The target is a STAS domain-containing protein from Flavobacterium: MRTRVLTLKPLVMSLKITCNSEIYEINGNMGAQNINSVVNYFHSLINTHPKRIQILFEKDQEIDRICVRALYLLYKKAVSEHVVFQIFSKSKKIEKMFKDEKINHILRKVNL

The starting nanobody, numbered sequentially rather than by an antibody scheme: EVQLVESGGGLVQAGGSLRLSCVASGITLRDSINAWYRQPPGNERDWVATIDDDGLYYADSVKGRFTVSRDNAKNTLYLQMNSLEPEDTATYYCWDLSSVIWGQGTLVTVSS

Co-folded model of the target and the binder:
């Protein structure tokens, strides 16, 4: 098992990106104030042309609507670069937000 | 070539107003997420405002005084700044999420 811990400390406290077994987790309050840091991280990662990127949202996690749209734009960038970009959510709130934005088709089912 | 070019900065007295523009070329702002950031002298860049197709988002420090808007026909992002305070003194940058591109910045100086 290979575990990587990648931490982003944007201008406001406590947003961290960690990677465990090829699954990325975005921990902390994700909103308009720190979306640039998240986007910069994954946009750079996509440009390295990995086979795939997997992002998991935990059960109690919340994000702003703008962040759902940002993830969709990253997904489209990944598709254009032939990178598989998969988003999983244990959070029903986040699942509902994707449905409300009519982009829930990019969510994958959690098989844990 | 992809560029974002800010303009409209300058020297203004406290209580005054300025309108900043950011003209995009080589990319389309429509369907993207665009933002204004500012960097006060000697400090980090701070988030100011964000716009997408359906929403406007503001930092608490500028809410009610600043208005972000976008003219998709002119491919231009705007920031209307009213009731300016000395604390608003900074270089203002526009940002595009889809391309992850910054403008060069425009300086706003608010004197007492």
């Amino acid at each position: 098992m290979r575990t990587r811990v990648l931490t982003l400390k944007p201008l406001v406290m406590s947003l961290k990106i960690t990677c465990n077994s090829e699954i990325y987790e975005i921990n902390g309050n994700m909103g308009a104030q720190n979306i640039n840091s998240v986007v910069n991280y994954f946009h750079s990662l996509i440009n390295t042309h990995p086979k795939r990127i997997q992002i998991l949202f935990e059960k109690d996690q919340e994000i702003d609507r703008i962040c759902v749209r940002a993830l969709y734009l990253l997904y489209k960038k990944a598709v254009s670069e032939h990178v598989v970009f998969q988003i999983f959510s244990k959070s029903k709130k986040i699942e509902k937000m994707f449905k409300d934005e009519k982009i829930n088709h990019i969510l994958r089912k959690v098989n844990l | 070539e992809v560029q974002l070019v800010e303009s409209g900065g300058g020297l203004v007295q406290a209580g005054g107003s300025l309108r900043l523009s950011c003209v995009a070329s080589g990319i389309t702002l429509r369907d993207s997420i665009n933002a204004w950031y500012r960097q006060p002298p000697g400090n980090e860049r701070d988030w100011v405002a964000t716009i997408d197709d359906d929403g406007l988002y503001y930092a608490d420090s500028v809410k009610g005084r600043f208005t972000v808007s976008r003219d998709n026909a002119k491919n231009t992002l705007y920031l209307q700044m009213n009731s300016l305070e000395p604390e608003d003194t900074a270089t203002y940058y526009c940002w595009d999420l889809s391309s992850v591109i910054w403008g060069q910045g425009t300086l706003v100086t608010v004197s007492s």

Every structure and effect described here is computed, not measured.

## Variant 1: Y57R

If I introduce Y57R, does binding go down?

Prediction: Yes, it drops. In the binder's CDR2, Y57 rests against the target's A32 and I66. Arginine keeps A32 and forms a salt bridge with the target's D64, but lets go of I66. The new charge pair apparently cannot make up for the lost hydrophobic contact here. The starting design remains the incumbent, the best so far.

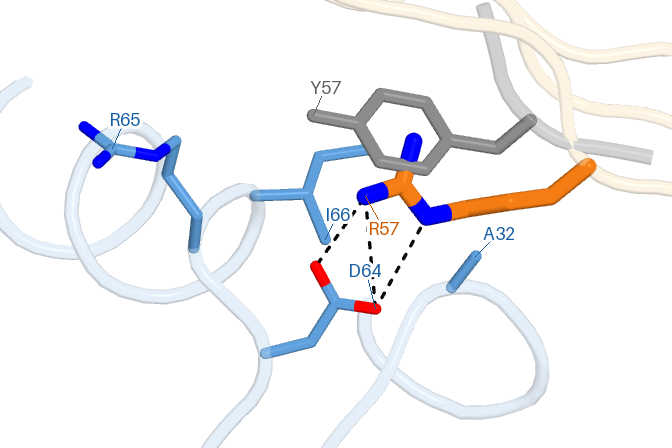
Y57R near the target's A32, D64, R65 and I66, with the old side chain gray, the new one orange and target residues blue. Here and below, any dashes link polar atoms that lie close in one sampled model; a bond that most other predictions lack is treated as absent in the text.

## Variant 2: D52S+S98G

How does D52S+S98G affect recognition of the target?

Prediction: Recognition suffers badly. D52 in CDR2 lies against the target's I66 and R69 and pairs with the arginine's charge, while S98 in CDR3 only grazes the target's H43 and L73. The variant has no reliable modelled placement. Serine cannot form the salt bridge and glycine may loosen CDR3, but their effects cannot be separated.

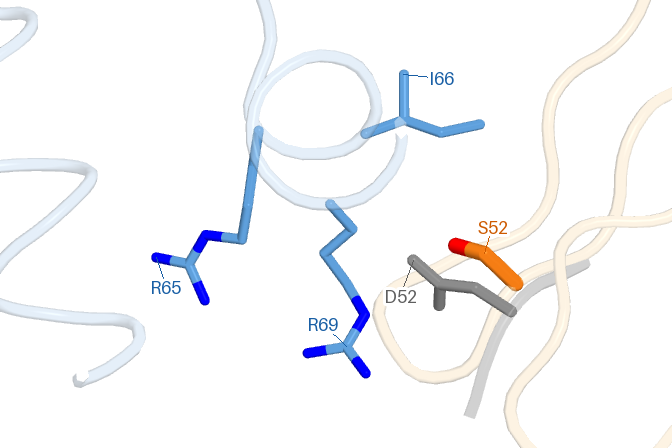
D52S with the target's R65, I66 and R69.

## Variant 3: L97Q

Would L97Q hurt how this binder sticks to the target?

Prediction: Yes, severely. L97 in CDR3 sits on the target's V39, A70 and L73, a hydrophobic patch on its helices. With glutamine, no convincing complex emerges. A polar amide probably pays for leaving water without finding hydrogen-bond partners among those side chains.

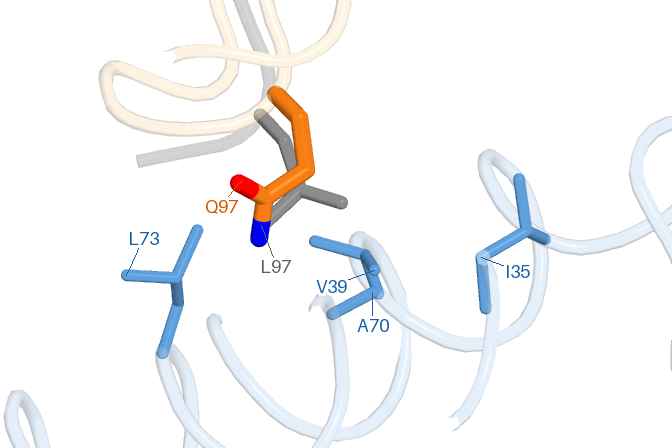
L97Q with the target's I35, V39, A70 and L73.

## Variant 4: S32L

Does the S32L variant gain or lose affinity?

Prediction: It loses a great deal. S32 in CDR1 only brushes the target's L73, yet with leucine the binder's position becomes uncertain. So faint a contact does not explain the loss. The larger side chain may crowd the interface or reshape the loop.

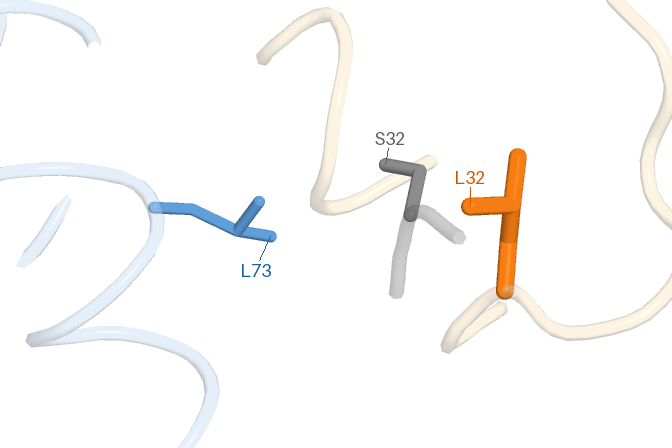
S32L beside the target's L73.

## Variant 5: I33P+S98R

If I make I33P+S98R, does binding fall?

Prediction: Yes, sharply, leaving no dependable binding geometry. I33 in CDR1 nestles among the target's I66, R69, A70 and L73. Proline would shorten that reach and constrain the backbone, while arginine brings bulk and charge to position 98, near the target's H43 and L73. Either could be responsible.

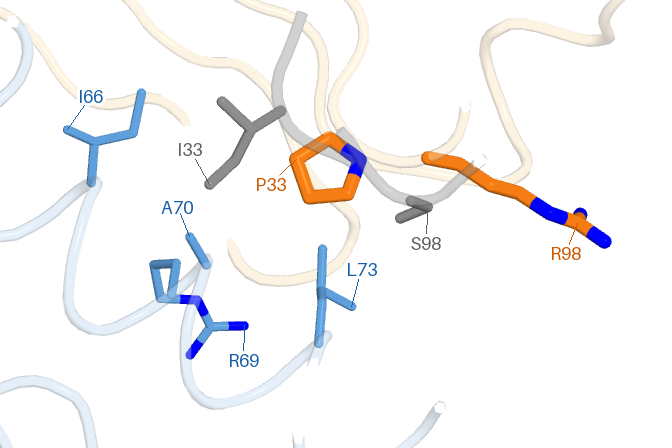
I33P+S98R with the target's I66, R69, A70 and L73.

## Variant 6: I33M+D52W

What does I33M+D52W do to recognition?

Prediction: Recognition is far poorer, and the complex cannot be modelled with confidence. Both original residues touch the target's I66 and R69. Methionine swaps a branched side chain for a longer, flexible one, and tryptophan replaces a small salt-bridge partner with a bulky ring system. Crowding is plausible, though neither mutation can be singled out.

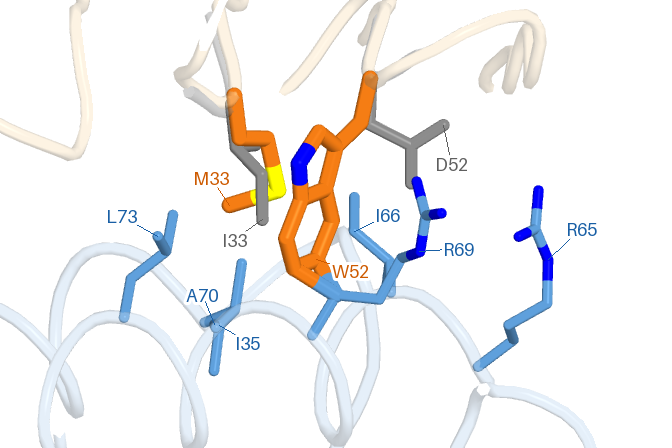
I33M+D52W with the target's I35, R65, I66, R69, A70 and L73.

## Variant 7: G55I

Would G55I weaken the binder's hold?

Prediction: No, it should help. G55 in CDR2 has no consistent contact, whereas isoleucine reaches the target's R65. Arginine's charged tip sits on a hydrocarbon stem, which offers a surface for nonpolar packing.

Elsewhere, the binder's I33 slips off the target's A70. The binder's D54 loses its salt bridge to the target's R69, but also escapes the like charge of the target's E101. The new packing and reduced repulsion may together outweigh the losses. G55I becomes the incumbent.

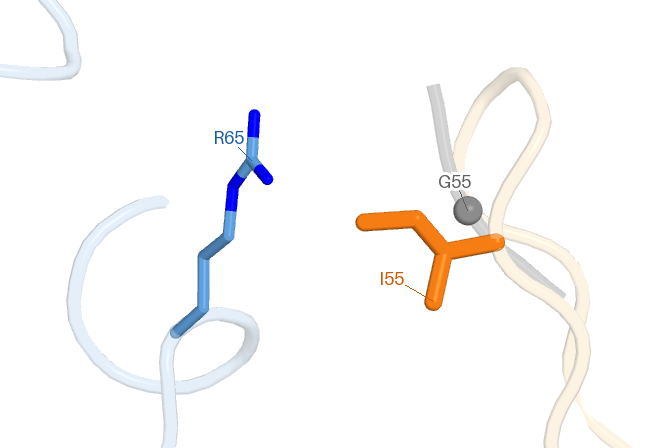
G55I beside the target's R65.

## Variant 8: S32G

Does affinity rise or fall with S32G?

Prediction: It falls. Position 32 trades a glancing contact with the target's L73 for one with R69, and the binder's D31 gains a backbone hydrogen bond to R69. These contacts do not account for the decline. Since both leucine and glycine fare worse, serine may help hold CDR1 in shape.

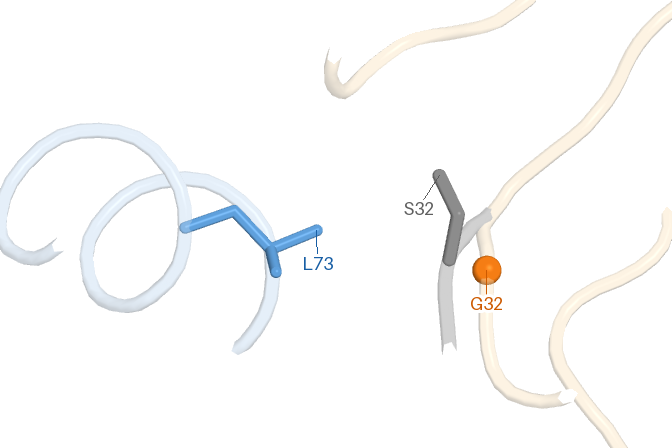
S32G beside the target's L73.

## Variant 9: L97F+V100Y

If I introduce L97F+V100Y, does binding weaken?

Prediction: Yes, it does. F97 keeps the target's V39 and A70 and reaches I35 and N36, but gives up L73. Further along CDR3, V100 touches the target's H43. Tyrosine adds V39, L74 and K77, and hydrogen-bonds to the backbone of L73 and L74.

The binder's I33 regains the target's A70, while the binder's W95 loses the target's V39. Two new rings may disturb the existing fit, though the cost cannot be assigned to either. A wider footprint need not be a better one.

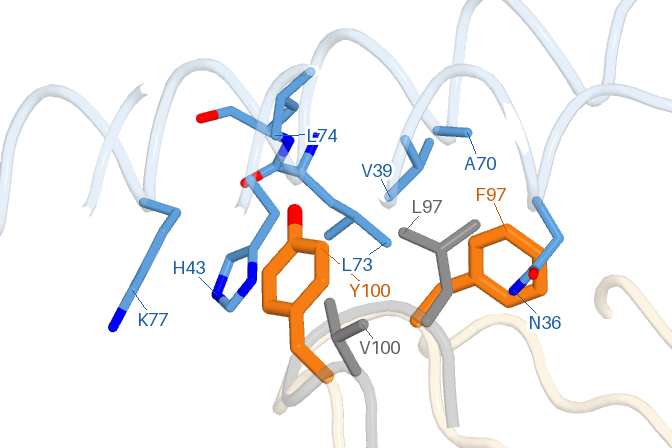
L97F+V100Y with the target's N36, V39, H43, A70, L73, L74 and K77.

## Variant 10: I55R+Y57G

How well does the binder recognise the target with I55R+Y57G?

Prediction: Less well. R55 still lies along the target's R65, adds I66 and forms a salt bridge with E101, but it also puts a positive charge beside that of R65. Glycine at 57 gives up the tyrosine's contacts with the target's A32 and I66. Repulsion, lost packing or both could explain the result, even though the binder's I33 recovers the target's A70.

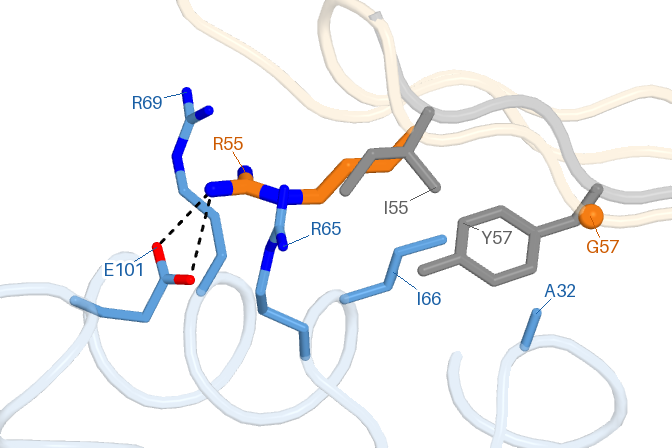
I55R+Y57G with the target's A32, R65, I66, R69 and E101.

## Variant 11: L56A

Would L56A hurt binding?

Prediction: No, likely no real effect. Although position 56 lies between two CDR2 residues that touch the target, neither leucine nor alanine makes a lasting contact there. Trimming it seems to cost the interface nothing, and the incumbent keeps L56.

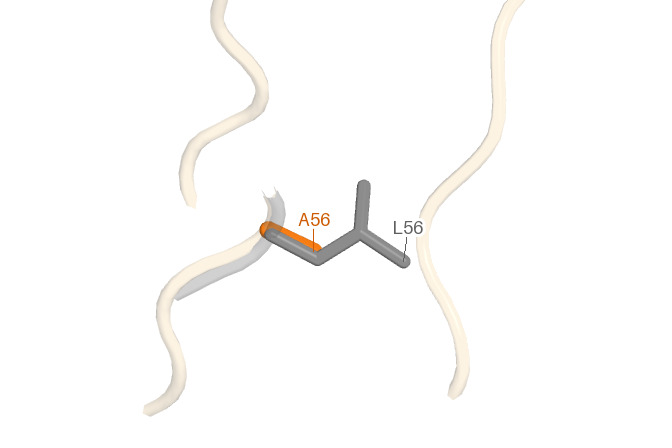
L56A, with no target residue close enough to be drawn.

## Variant 12: I33Y

Does the I33Y variant gain or lose affinity?

Prediction: It loses heavily. In the incumbent, I33 fits against the target's I66, R69 and L73. With tyrosine, no trustworthy arrangement is found. This time the mutation at 33 stands alone, suggesting that the spot suits a compact aliphatic side chain and cannot take a large ring with a polar tip.

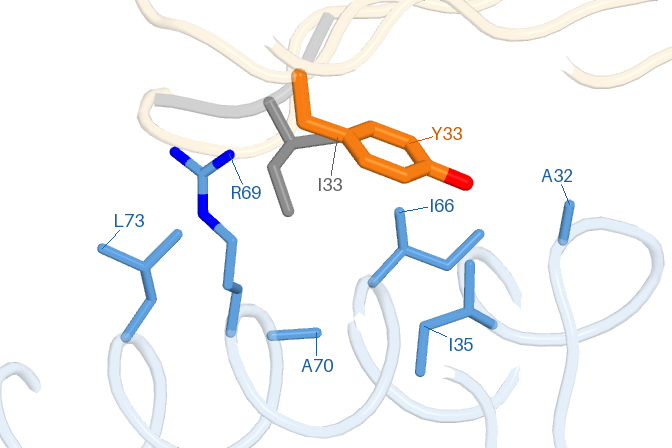
I33Y with the target's A32, I35, I66, R69, A70 and L73.

## Variant 13: Y57R

If I add Y57R to the incumbent carrying G55I, does binding go down?

Prediction: No, it goes up. As before, arginine keeps the target's A32, releases I66 and forms a salt bridge with D64, but now it also packs against D64. The binder's I33 regains the target's A70. The binder's D52 settles against the target's I66 and exchanges packing on R69 for a backbone hydrogen bond to it.

The same mutation was unfavorable with glycine at 55, so its value depends on its neighbor. Perhaps I55 supports the loop enough to make the tyrosine dispensable. G55I+Y57R is the new incumbent.

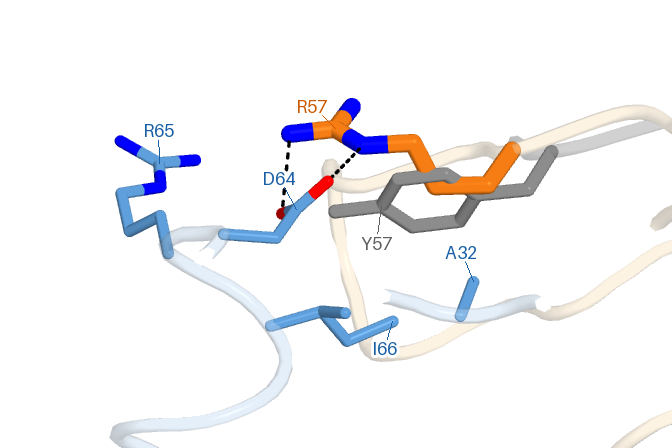
Y57R with the target's A32, D64, R65 and I66.

## Variant 14: S98A

What effect does S98A have on recognition?

Prediction: Recognition looks essentially the same. Alanine skims the target's H43 and L73 just as serine does, so the hydroxyl appears to contribute little. The binder's W95 and L97 lose touch with the target's I35 at no evident cost. The incumbent stands.

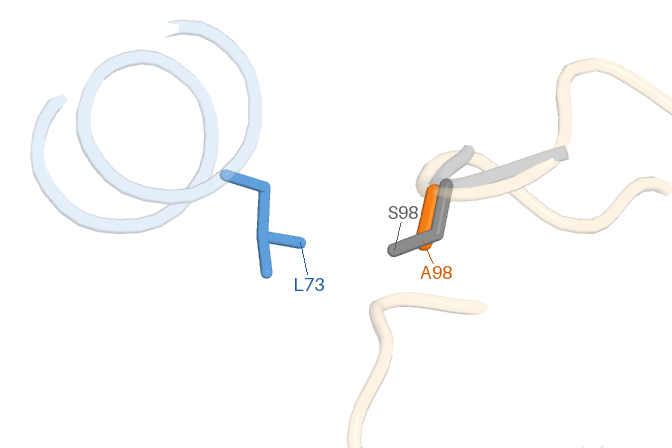
S98A beside the target's L73.

## Variant 15: S98A+V100N

Would S98A+V100N hurt how the binder sticks?

Prediction: No, it should actually help. N100 keeps valine's contact with the target's H43, adds V39 and hydrogen-bonds to N40. A98 now makes a backbone hydrogen bond to H43, and the binder's D52 packs against the target's R69 again.

Because S98A alone changes little, V100N probably drives the gain, though it may need alanine at 98. Asparagine's small amide can donate and accept hydrogen bonds, which suits this partly polar stretch of helix. Both mutations join the incumbent.

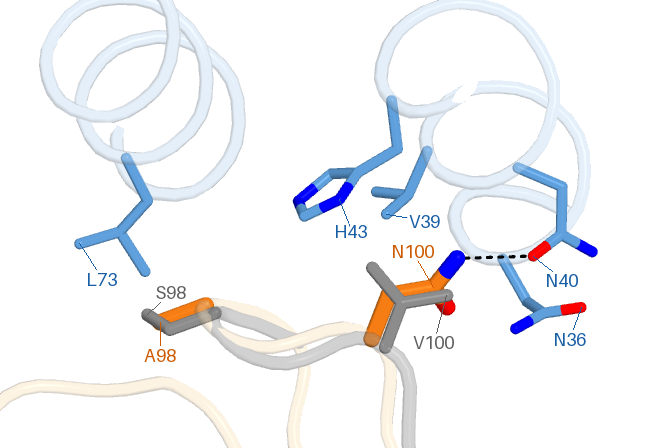
S98A+V100N with the target's N36, V39, N40, H43 and L73.

## Variant 16: D52N

Does D52N gain or lose affinity for the target?

Prediction: Neither; affinity is about unchanged. Asparagine keeps the contact with the target's I66 and the backbone hydrogen bond to R69. It loses the packing on R69, and a hydrogen bond replaces the salt bridge. In this background, shape and hydrogen bonding seem to matter more than charge. The incumbent retains D52.

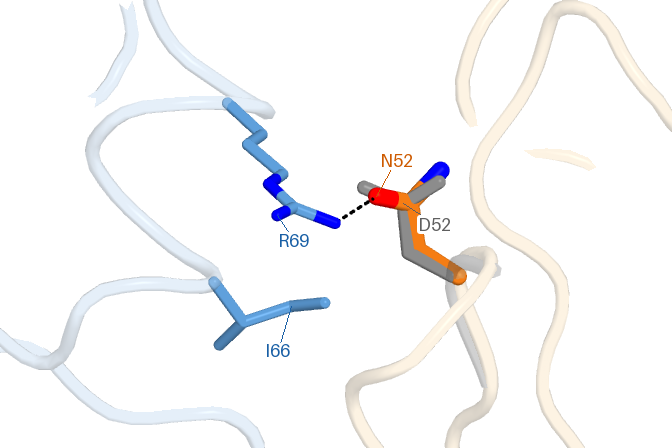
D52N with the target's I66 and R69.

## The resulting design

The best design carries G55I+Y57R+S98A+V100N. It is predicted to bind far better than the start, with a confidently modelled interface.

Its sequence: EVQLVESGGGLVQAGGSLRLSCVASGITLRDSINAWYRQPPGNERDWVATIDDDILRYADSVKGRFTVSRDNAKNTLYLQMNSLEPEDTATYYCWDLASNIWGQGTLVTVSS

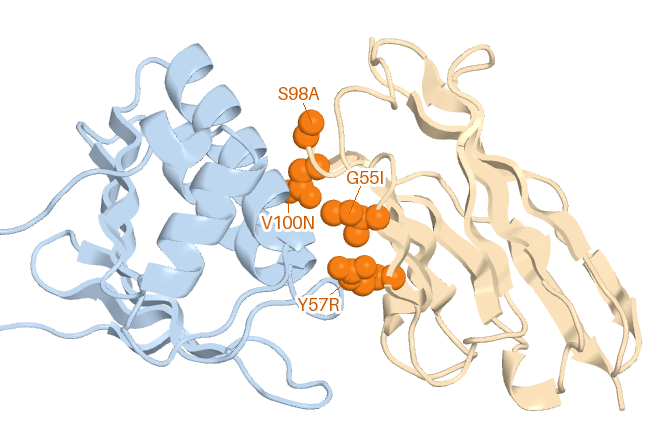
The final complex, with the target pale blue, the binder pale orange and side chains that differ from the start as orange spheres.

## What this target wants

The predictions favor aliphatic side chains on the target's hydrophobic helical surface: the binder's I33 against I66, R69, A70 and L73, and its L97 against I35, V39, A70 and L73. Around them, the binder's Y37, W95 and W102 meet the target's N36, W47 covers A32 and Q33, and T50 touches I66, though none of these supporting binder residues was varied.

In CDR2, they favor isoleucine at 55, lying along the target's R65, I66 and R69. With that in place, arginine at 57 pairs well with the target's D64. Position 52 takes aspartate or asparagine to engage the target's R69, and the binder's D54 ends up bridging to both R65 and R69. In CDR3, the preference is for a small residue at 98 and asparagine at 100, hydrogen-bonding to the target's H43 and N40 respectively. Position 56 tolerates trimming.

The computed results argue against tyrosine at 33, glutamine at 97, and replacing S32 with leucine or glycine. They also disfavor paired aromatics at 97 and 100, and arginine at 55 combined with glycine at 57. Above all, they favor a close fit over extra bulk, with each charge pair judged alongside its neighbors.